# An antibody Fv against an Rrf2 family regulator

We start with an antibody Fv whose loops rest on a charged patch of loops and helices. That patch belongs to our target, an Rrf2 family transcriptional regulator from an Anaerolineales bacterium.

Target: MFQVSRRVDYAVRLMIVLSQMPEGSRQTTRLLAKKTGISKPFLHKIAADLVKADLVNTYAGPTGGLELARRPEEITMRHIVEAIERPIVLDPCTARPEACRELTDQVHSYWETLQDAIVRQLDDTPLTALGEGIF

Starting design: VH: EVKLVESGGGLVKPGGSLKLSCAASGFNFNFYSMSWVRQTPEKRLEWVVSIFSESIKYYLDSVKGRFTVSRDNARNILYLQMTSLRSEDTAMYFCARLNLRQTEKSYGLDVWGAGTSVTVSS VL: DVLMTQTPLSLPVSLGDQASISCRSSQTLLNKRGSTYLDWFLQKPGQSPKLLIYKVSNRASGVPDRFSGSGSGTDFTLKISRVEAEDLGVYYCFQSTNPPYTFGGGTKLEIK

In silico complex, binder last:
Amino acid sequence: MFQVSRRVDYAVRLMIVLSQMPEGSRQTTRLLAKKTGISKPFLHKIAADLVKADLVNTYAGPTGGLELARRPEEITMRHIVEAIERPIVLDPCTARPEACRELTDQVHSYWETLQDAIVRQLDDTPLTALGEGIF
Amino acid sequence: EVKLVESGGGLVKPGGSLKLSCAASGFNFNFYSMSWVRQTPEKRLEWVVSIFSESIKYYLDSVKGRFTVSRDNARNILYLQMTSLRSEDTAMYFCARLNLRQTEKSYGLDVWGAGTSVTVSS
Amino acid sequence: DVLMTQTPLSLPVSLGDQASISCRSSQTLLNKRGSTYLDWFLQKPGQSPKLLIYKVSNRASGVPDRFSGSGSGTDFTLKISRVEAEDLGVYYCFQSTNPPYTFGGGTKLEIK
């Protein structure tokens, strides 16, 4: 239930590897798959989500590949998580209000507070904080 | 047309407070980091703060703890809340876009407002 | 903190002259990813600063090709091949490689 999905974990790995490459160098999905241990088809799917979220640029042709779309200091864990998954929502009544029965304001407040804490932690963590010394 | 318009400057006594605003238009405000840069009476430019996300903010050491940057992405407004103002905070305050994107033909502090004047004196 | 030193502080020229402005940093501006975030701005009288050159040598949109930037490490130069009246004002270098980000003290380009 409260577990990072495999797609999010792989997206974080991909983003860390890209953050360690020289700026302006474009990395092929083949080489990135080798460096990250992600299958090439799965890496293509993850990269497509990251491109849609404006976190990665893709280039066609023999000098093509992937690069970060922004400086690593500007990219947060929240950006990566939400590029792969829906925005974080903990309260069932917020996610599906039509199926919700009346709950106390205290229960809704608890879920909102926990959600805010998780979102803040993710938004507080720039990609540069994870890239140092890991890959 | 890309435009930044500052407001909220004025004359204030030492120890006082001001809140500066910067209205942005002509670009997708959410996609860009933003900065405040000030110019002293001696014409020195000082970077004051950049905001990269709701939580990631970097301040000039001399203003840390006294100034708070924030943004309202729904209204396209950048704010600078200044407290415990000192005479050395007297400056023209510029709002600037911090463009860190790789694919544009521009980079860094690439769009500036006209500035709003802050004077701190007894 | 990275100290940015510009020379000269004032540069008197005749129109049509070549002009050269130096900026030196107290630390290398080359980052671990091989990039150097050294920019140049022009501030004309009564105006806000305007971006001229970013990442050492790239001209911003609308900047004439008579402006060129060069340098590496700690030493950087802005050159104007033929000064025009619209080029007069104060030039600032700026680094965003290492927080806190810092400006040079400025160089005033003015008519002899």

Numbering runs sequentially along each chain. I call antibody residues heavy or light, and all others belong to the target.

In the middle of the site, heavy CDR3 lies along Ala69 and Arg71. To one side, heavy CDR2 meets Glu74, Arg78 and Asp123. To the other, light CDR1 gathers around Glu23. Nothing here has been measured: every structure and every effect on binding is computed.

## The heavy and light loops across the site

The starting design is our current lead, and we begin with heavy R101N. The arginine forms a salt bridge with Asp54, while sitting near the like charge of Arg70. In the prediction, this mutant behaves as a severely compromised binder. No reliable pose emerges, but the salt bridge probably matters more than any relief from repulsion.

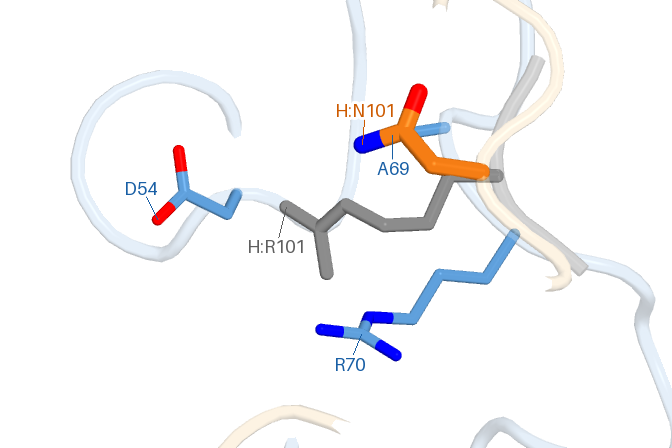
Heavy R101N beside Asp54, Ala69 and Arg70, with the old side chain gray, the new one orange and target residues blue. The close-ups each come from a single predicted structure, whose polar contacts are dashed; the text counts only contacts that most of the models share.

Next come light R33M and S96W. Light Arg33 hydrogen-bonds to the backbone of Ser19, Met21 and Glu23 and rests against Pro22 and Pro72, while the light Ser96 backbone bonds to Arg71. Predicted binding is greatly diminished, and the model cannot settle on a placement. Methionine lacks arginine's hydrogen-bond donors and tryptophan is bulky, so either could be responsible.

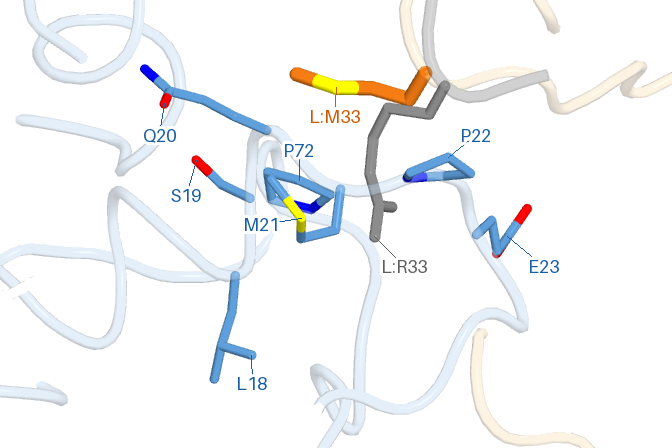
Light R33M, overlaid on the earlier pose, with target Leu18 through Glu23 and Pro72.

Now take heavy F52I and R101S, replacing a ring that lies against Glu73 and Glu74 and the arginine paired with Asp54. Set against the current lead, this is expected to be a far weaker binder. Its contacts are uncertain. Losing the salt bridge is again a plausible cause, though the ring may matter too.

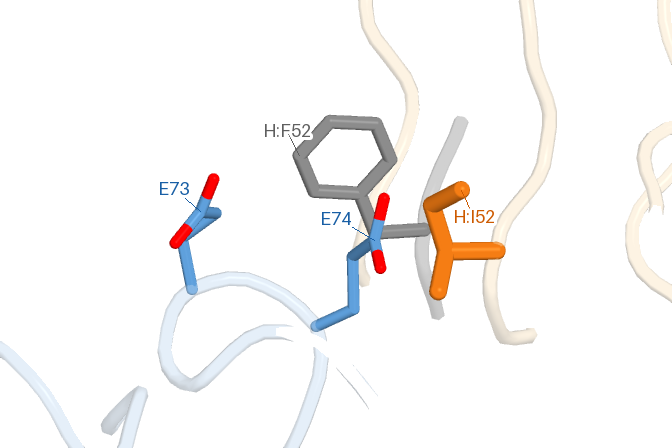
Heavy F52I beside target Glu73 and Glu74.

Heavy Y107F and light S35D change residues that hydrogen-bond to Arg71 and Glu23, respectively. The pair is modelled as a badly compromised binder, with no dependable pose. Phenylalanine lacks the bonding hydroxyl, and aspartate may repel Glu23, but we cannot separate those effects.

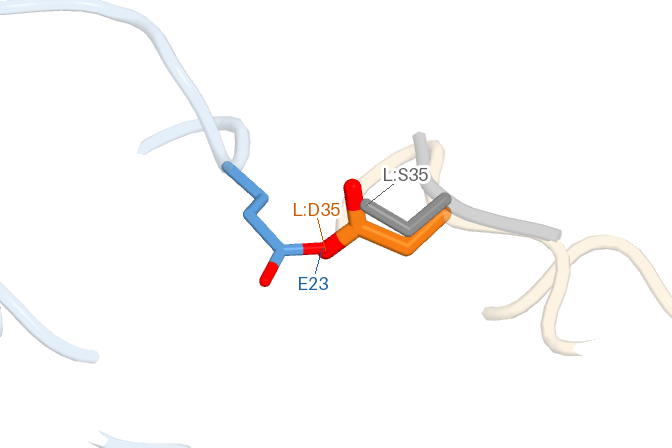
Light S35D, overlaid on the earlier pose, with target Glu23.

Heavy S55K comes with light R33I. The serine nestles against Asp123 and Asp124, and the arginine holds the backbone around Met21. Computed binding falls sharply, leaving the arrangement unresolved. Lysine might seem suited to acidic neighbours, but it may not fit, and isoleucine cannot supply the arginine's side-chain hydrogen bonds.

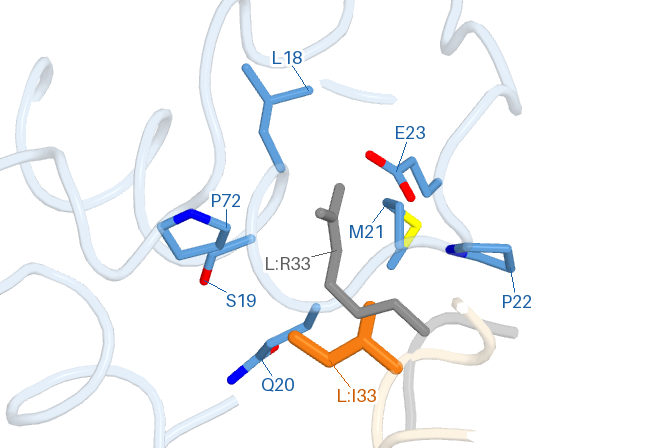
Light R33I, overlaid on the earlier pose, with target Leu18 through Glu23 and Pro72.

## Target Arg71 and its flanks

Consider light S96Q alone, where the serine bonds to Arg71 through its backbone. Against the current lead, this is predicted to be a roughly equivalent binder, so we keep the starting design. Glutamine retains that bond and adds one from its side chain. Perhaps the cost of ordering a flexible residue offsets the gain.

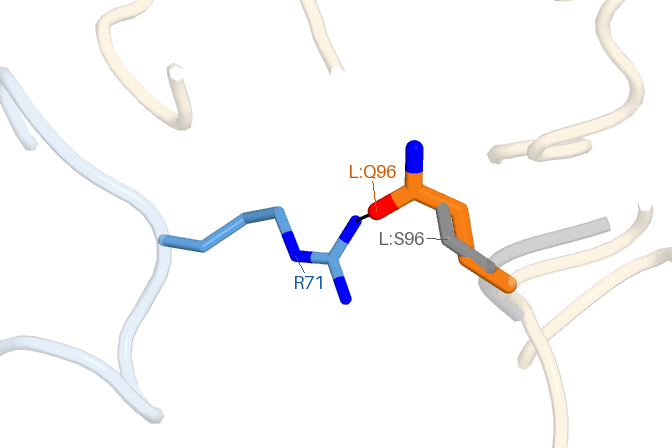
Light S96Q beside target Arg71.

Now we pair heavy I56F with heavy L100M. The isoleucine touches Thr76, Asp124 and Pro126. The leucine lies against Arg71 and Glu74, with a backbone bond to Arg71. This mutant behaves as an improved binder in the model and becomes the current lead.

Methionine preserves the leucine's contacts, while phenylalanine concentrates on Pro126. Elsewhere, heavy Tyr107 settles against Arg71, and heavy Phe52 eases off Glu73. A ring against proline may help, as may a more pliable chain beside Arg71, but neither substitution is tested alone.

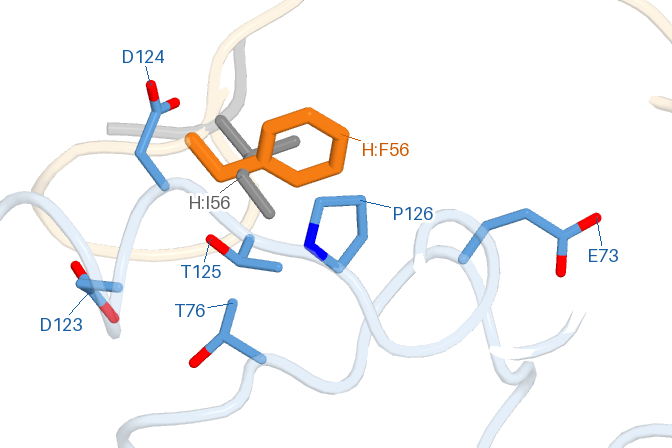
Heavy I56F with target Glu73, Thr76 and Asp123 through Pro126.

Heavy M100S and light T97Q replace that methionine and a threonine that only grazes Arg71. Predicted binding is much diminished, and no convincing pose appears. Serine is probably too short to cover Arg71 and Glu74, although the glutamine could contribute to the loss.

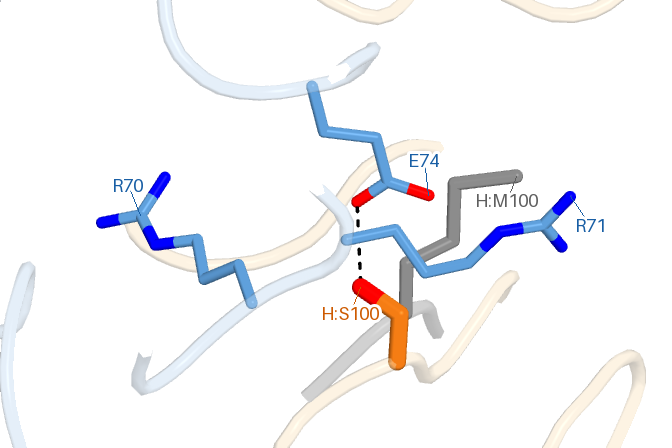
Heavy M100S with target Arg70, Arg71 and Glu74.

With heavy T103P and light K55G, we change a threonine that brushes Asn57, Tyr59 and Glu67 and a lysine just within reach of Glu23. Compared with the current lead, this is a far weaker predicted binder, whose position is uncertain. Such faint contacts explain little. Proline or glycine might disturb loop shape, or the positive charge near Glu23 might be missed.

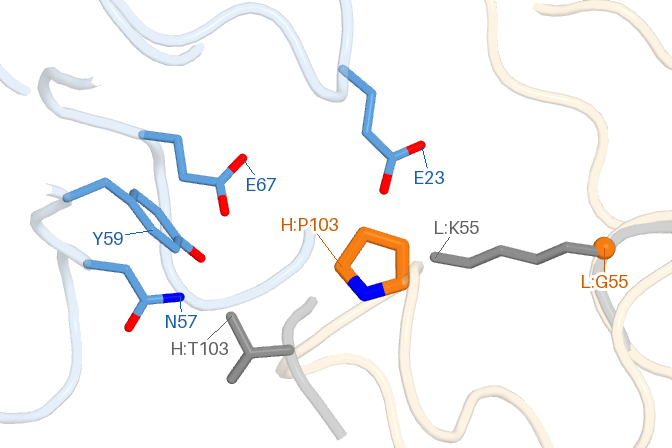
Heavy T103P and light K55G, overlaid on the earlier pose, with target Glu23, Asn57, Tyr59 and Glu67.

Next are heavy F52Q and light R33E. The ring now only skims Glu73, Glu74 and His79, while the arginine still holds the backbone of Ser19, Met21 and Glu23. The model gives a severely compromised binder that it cannot place reliably. Glutamate would lose the arginine's donors and could repel Glu23, though the heavy substitution may share the blame.

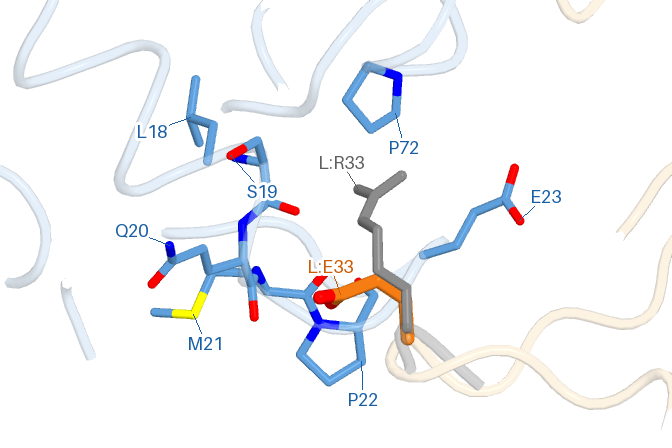
Light R33E, overlaid on the earlier pose, with target Leu18 through Glu23 and Pro72.

Light S96Q returns, this time alongside heavy Phe56 and heavy Met100, with the serine backbone still bonded to Arg71. Predicted binding is enhanced, and this becomes the current lead. Glutamine again adds a side-chain bond to Arg71, while heavy Tyr107 gives up its own. The same substitution was neutral earlier, so its value seems to depend on the surroundings, possibly the packing around Arg71.

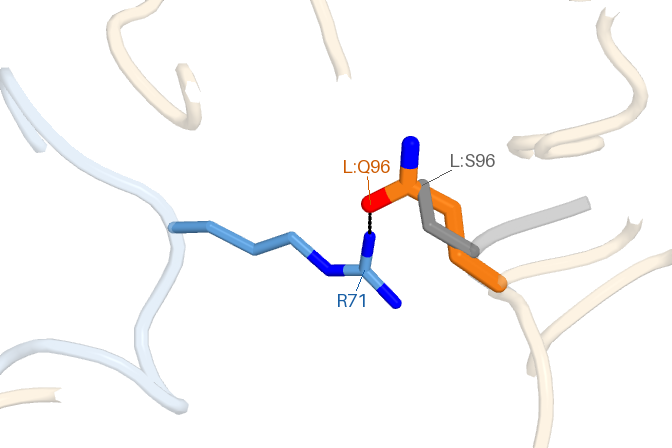
Light S96Q next to target Arg71.

## Light CDR1 and the heavy loops

Now consider heavy S55H with light R33K. The serine hydrogen-bonds to Asp123, and the arginine spans Ser19, Met21, Glu23 and Pro72. Set against the current lead, this is expected to be a weaker binder.

Histidine keeps the backbone bond to Asp123 and touches Arg120, but loses the side-chain bond. Lysine holds Ser19 and touches Gln20, letting go of the arginine's other partners, and heavy Gln102 also releases Glu23. This suggests that charge alone cannot replace arginine's branched head, although both substitutions shed contacts.

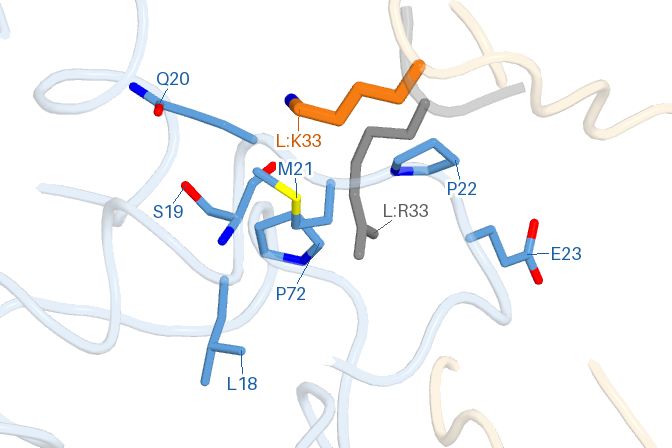
Light R33K with target Leu18 through Glu23 and Pro72.

Light R33N changes that same backbone-gripping arginine by itself. It behaves as a severely compromised binder in the prediction, without a trustworthy pose. Here we can assign the loss to this position. Asparagine can donate hydrogen bonds, but it lacks the charge and probably the reach.

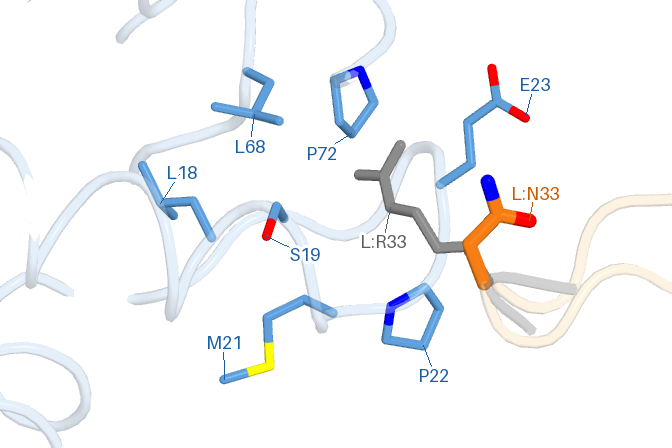
Light R33N with target Leu18, Ser19, Met21, Pro22, Glu23, Leu68 and Pro72.

Heavy F31K replaces a CDR1 ring that scarcely reaches Asp54. Computed binding is enhanced, and we carry this forward as the current lead. Lysine also only grazes Asp54, so direct contacts do not explain the gain. Longer-range attraction to that acid is one possibility.

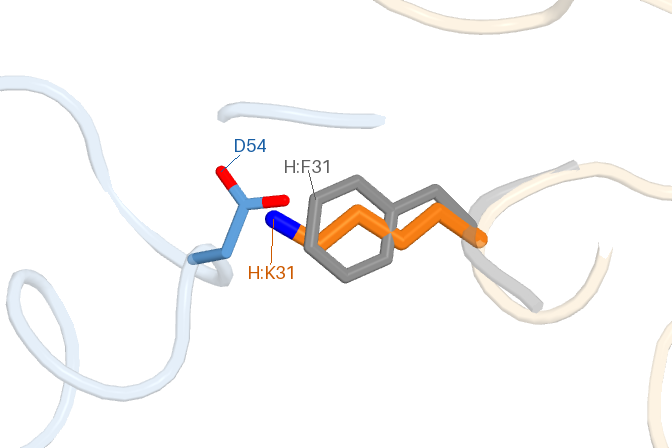
Heavy F31K beside target Asp54.

Heavy M100R replaces the methionine lying against Arg71 and Glu74. Relative to the current lead, this is predicted to be a far weaker binder.

Arginine forms a salt bridge with Glu74, but brings its charge close to Arg71 and loses the backbone bond there. The pose shifts. Heavy Phe56 gains contact with His79, heavy Tyr107 bonds to Arg71, and light Arg33 pairs with Glu23. Meanwhile, heavy Ser33 and heavy Ser53 lose their hydrogen bonds to Glu74 and Asp123, respectively. Repulsion and displacement apparently outweigh the additions.

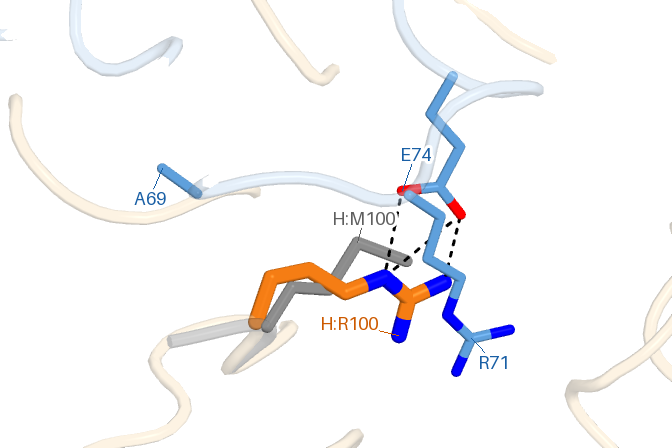
Heavy M100R, with the old binder overlaid on the new pose, near target Ala69, Arg71 and Glu74.

## The whole interface

Our best design carries heavy F31K, I56F and L100M together with light S96Q. It is predicted to bind far better than the start, with a confidently modelled interface.

Final design: VH: EVKLVESGGGLVKPGGSLKLSCAASGFNFNKYSMSWVRQTPEKRLEWVVSIFSESFKYYLDSVKGRFTVSRDNARNILYLQMTSLRSEDTAMYFCARLNMRQTEKSYGLDVWGAGTSVTVSS VL: DVLMTQTPLSLPVSLGDQASISCRSSQTLLNKRGSTYLDWFLQKPGQSPKLLIYKVSNRASGVPDRFSGSGSGTDFTLKISRVEAEDLGVYYCFQQTNPPYTFGGGTKLEIK

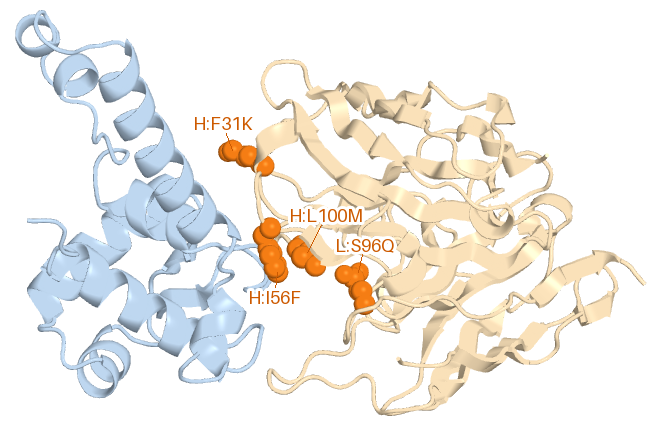
The final complex, with the target pale blue, the binder pale orange and side chains that differ from the start as orange spheres.

So what does this target want? The predictions favor arginine at light 33 to grip the backbone around Met21, and arginine at heavy 101 to pair with Asp54. Glu23 is served by polar or positive partners: light Ser35, light Tyr37, light Lys55 and heavy Gln102. Small serines at heavy 33, 53 and 55 bond to Glu74 and Asp123, while heavy Glu54 and light Lys32 pair with Arg78 and Glu132.

The predictions also favor methionine at heavy 100 against Arg71, together with phenylalanine at heavy 56 against Pro126. In that setting, glutamine at light 96 and lysine at heavy 31 each help.

They argue against replacing either anchoring arginine or placing a positive charge at heavy 100. More tentatively, because those substitutions come in pairs, they discourage acids beside Glu23, a tiny side chain at heavy 100, and proline at heavy 103 with glycine at light 55.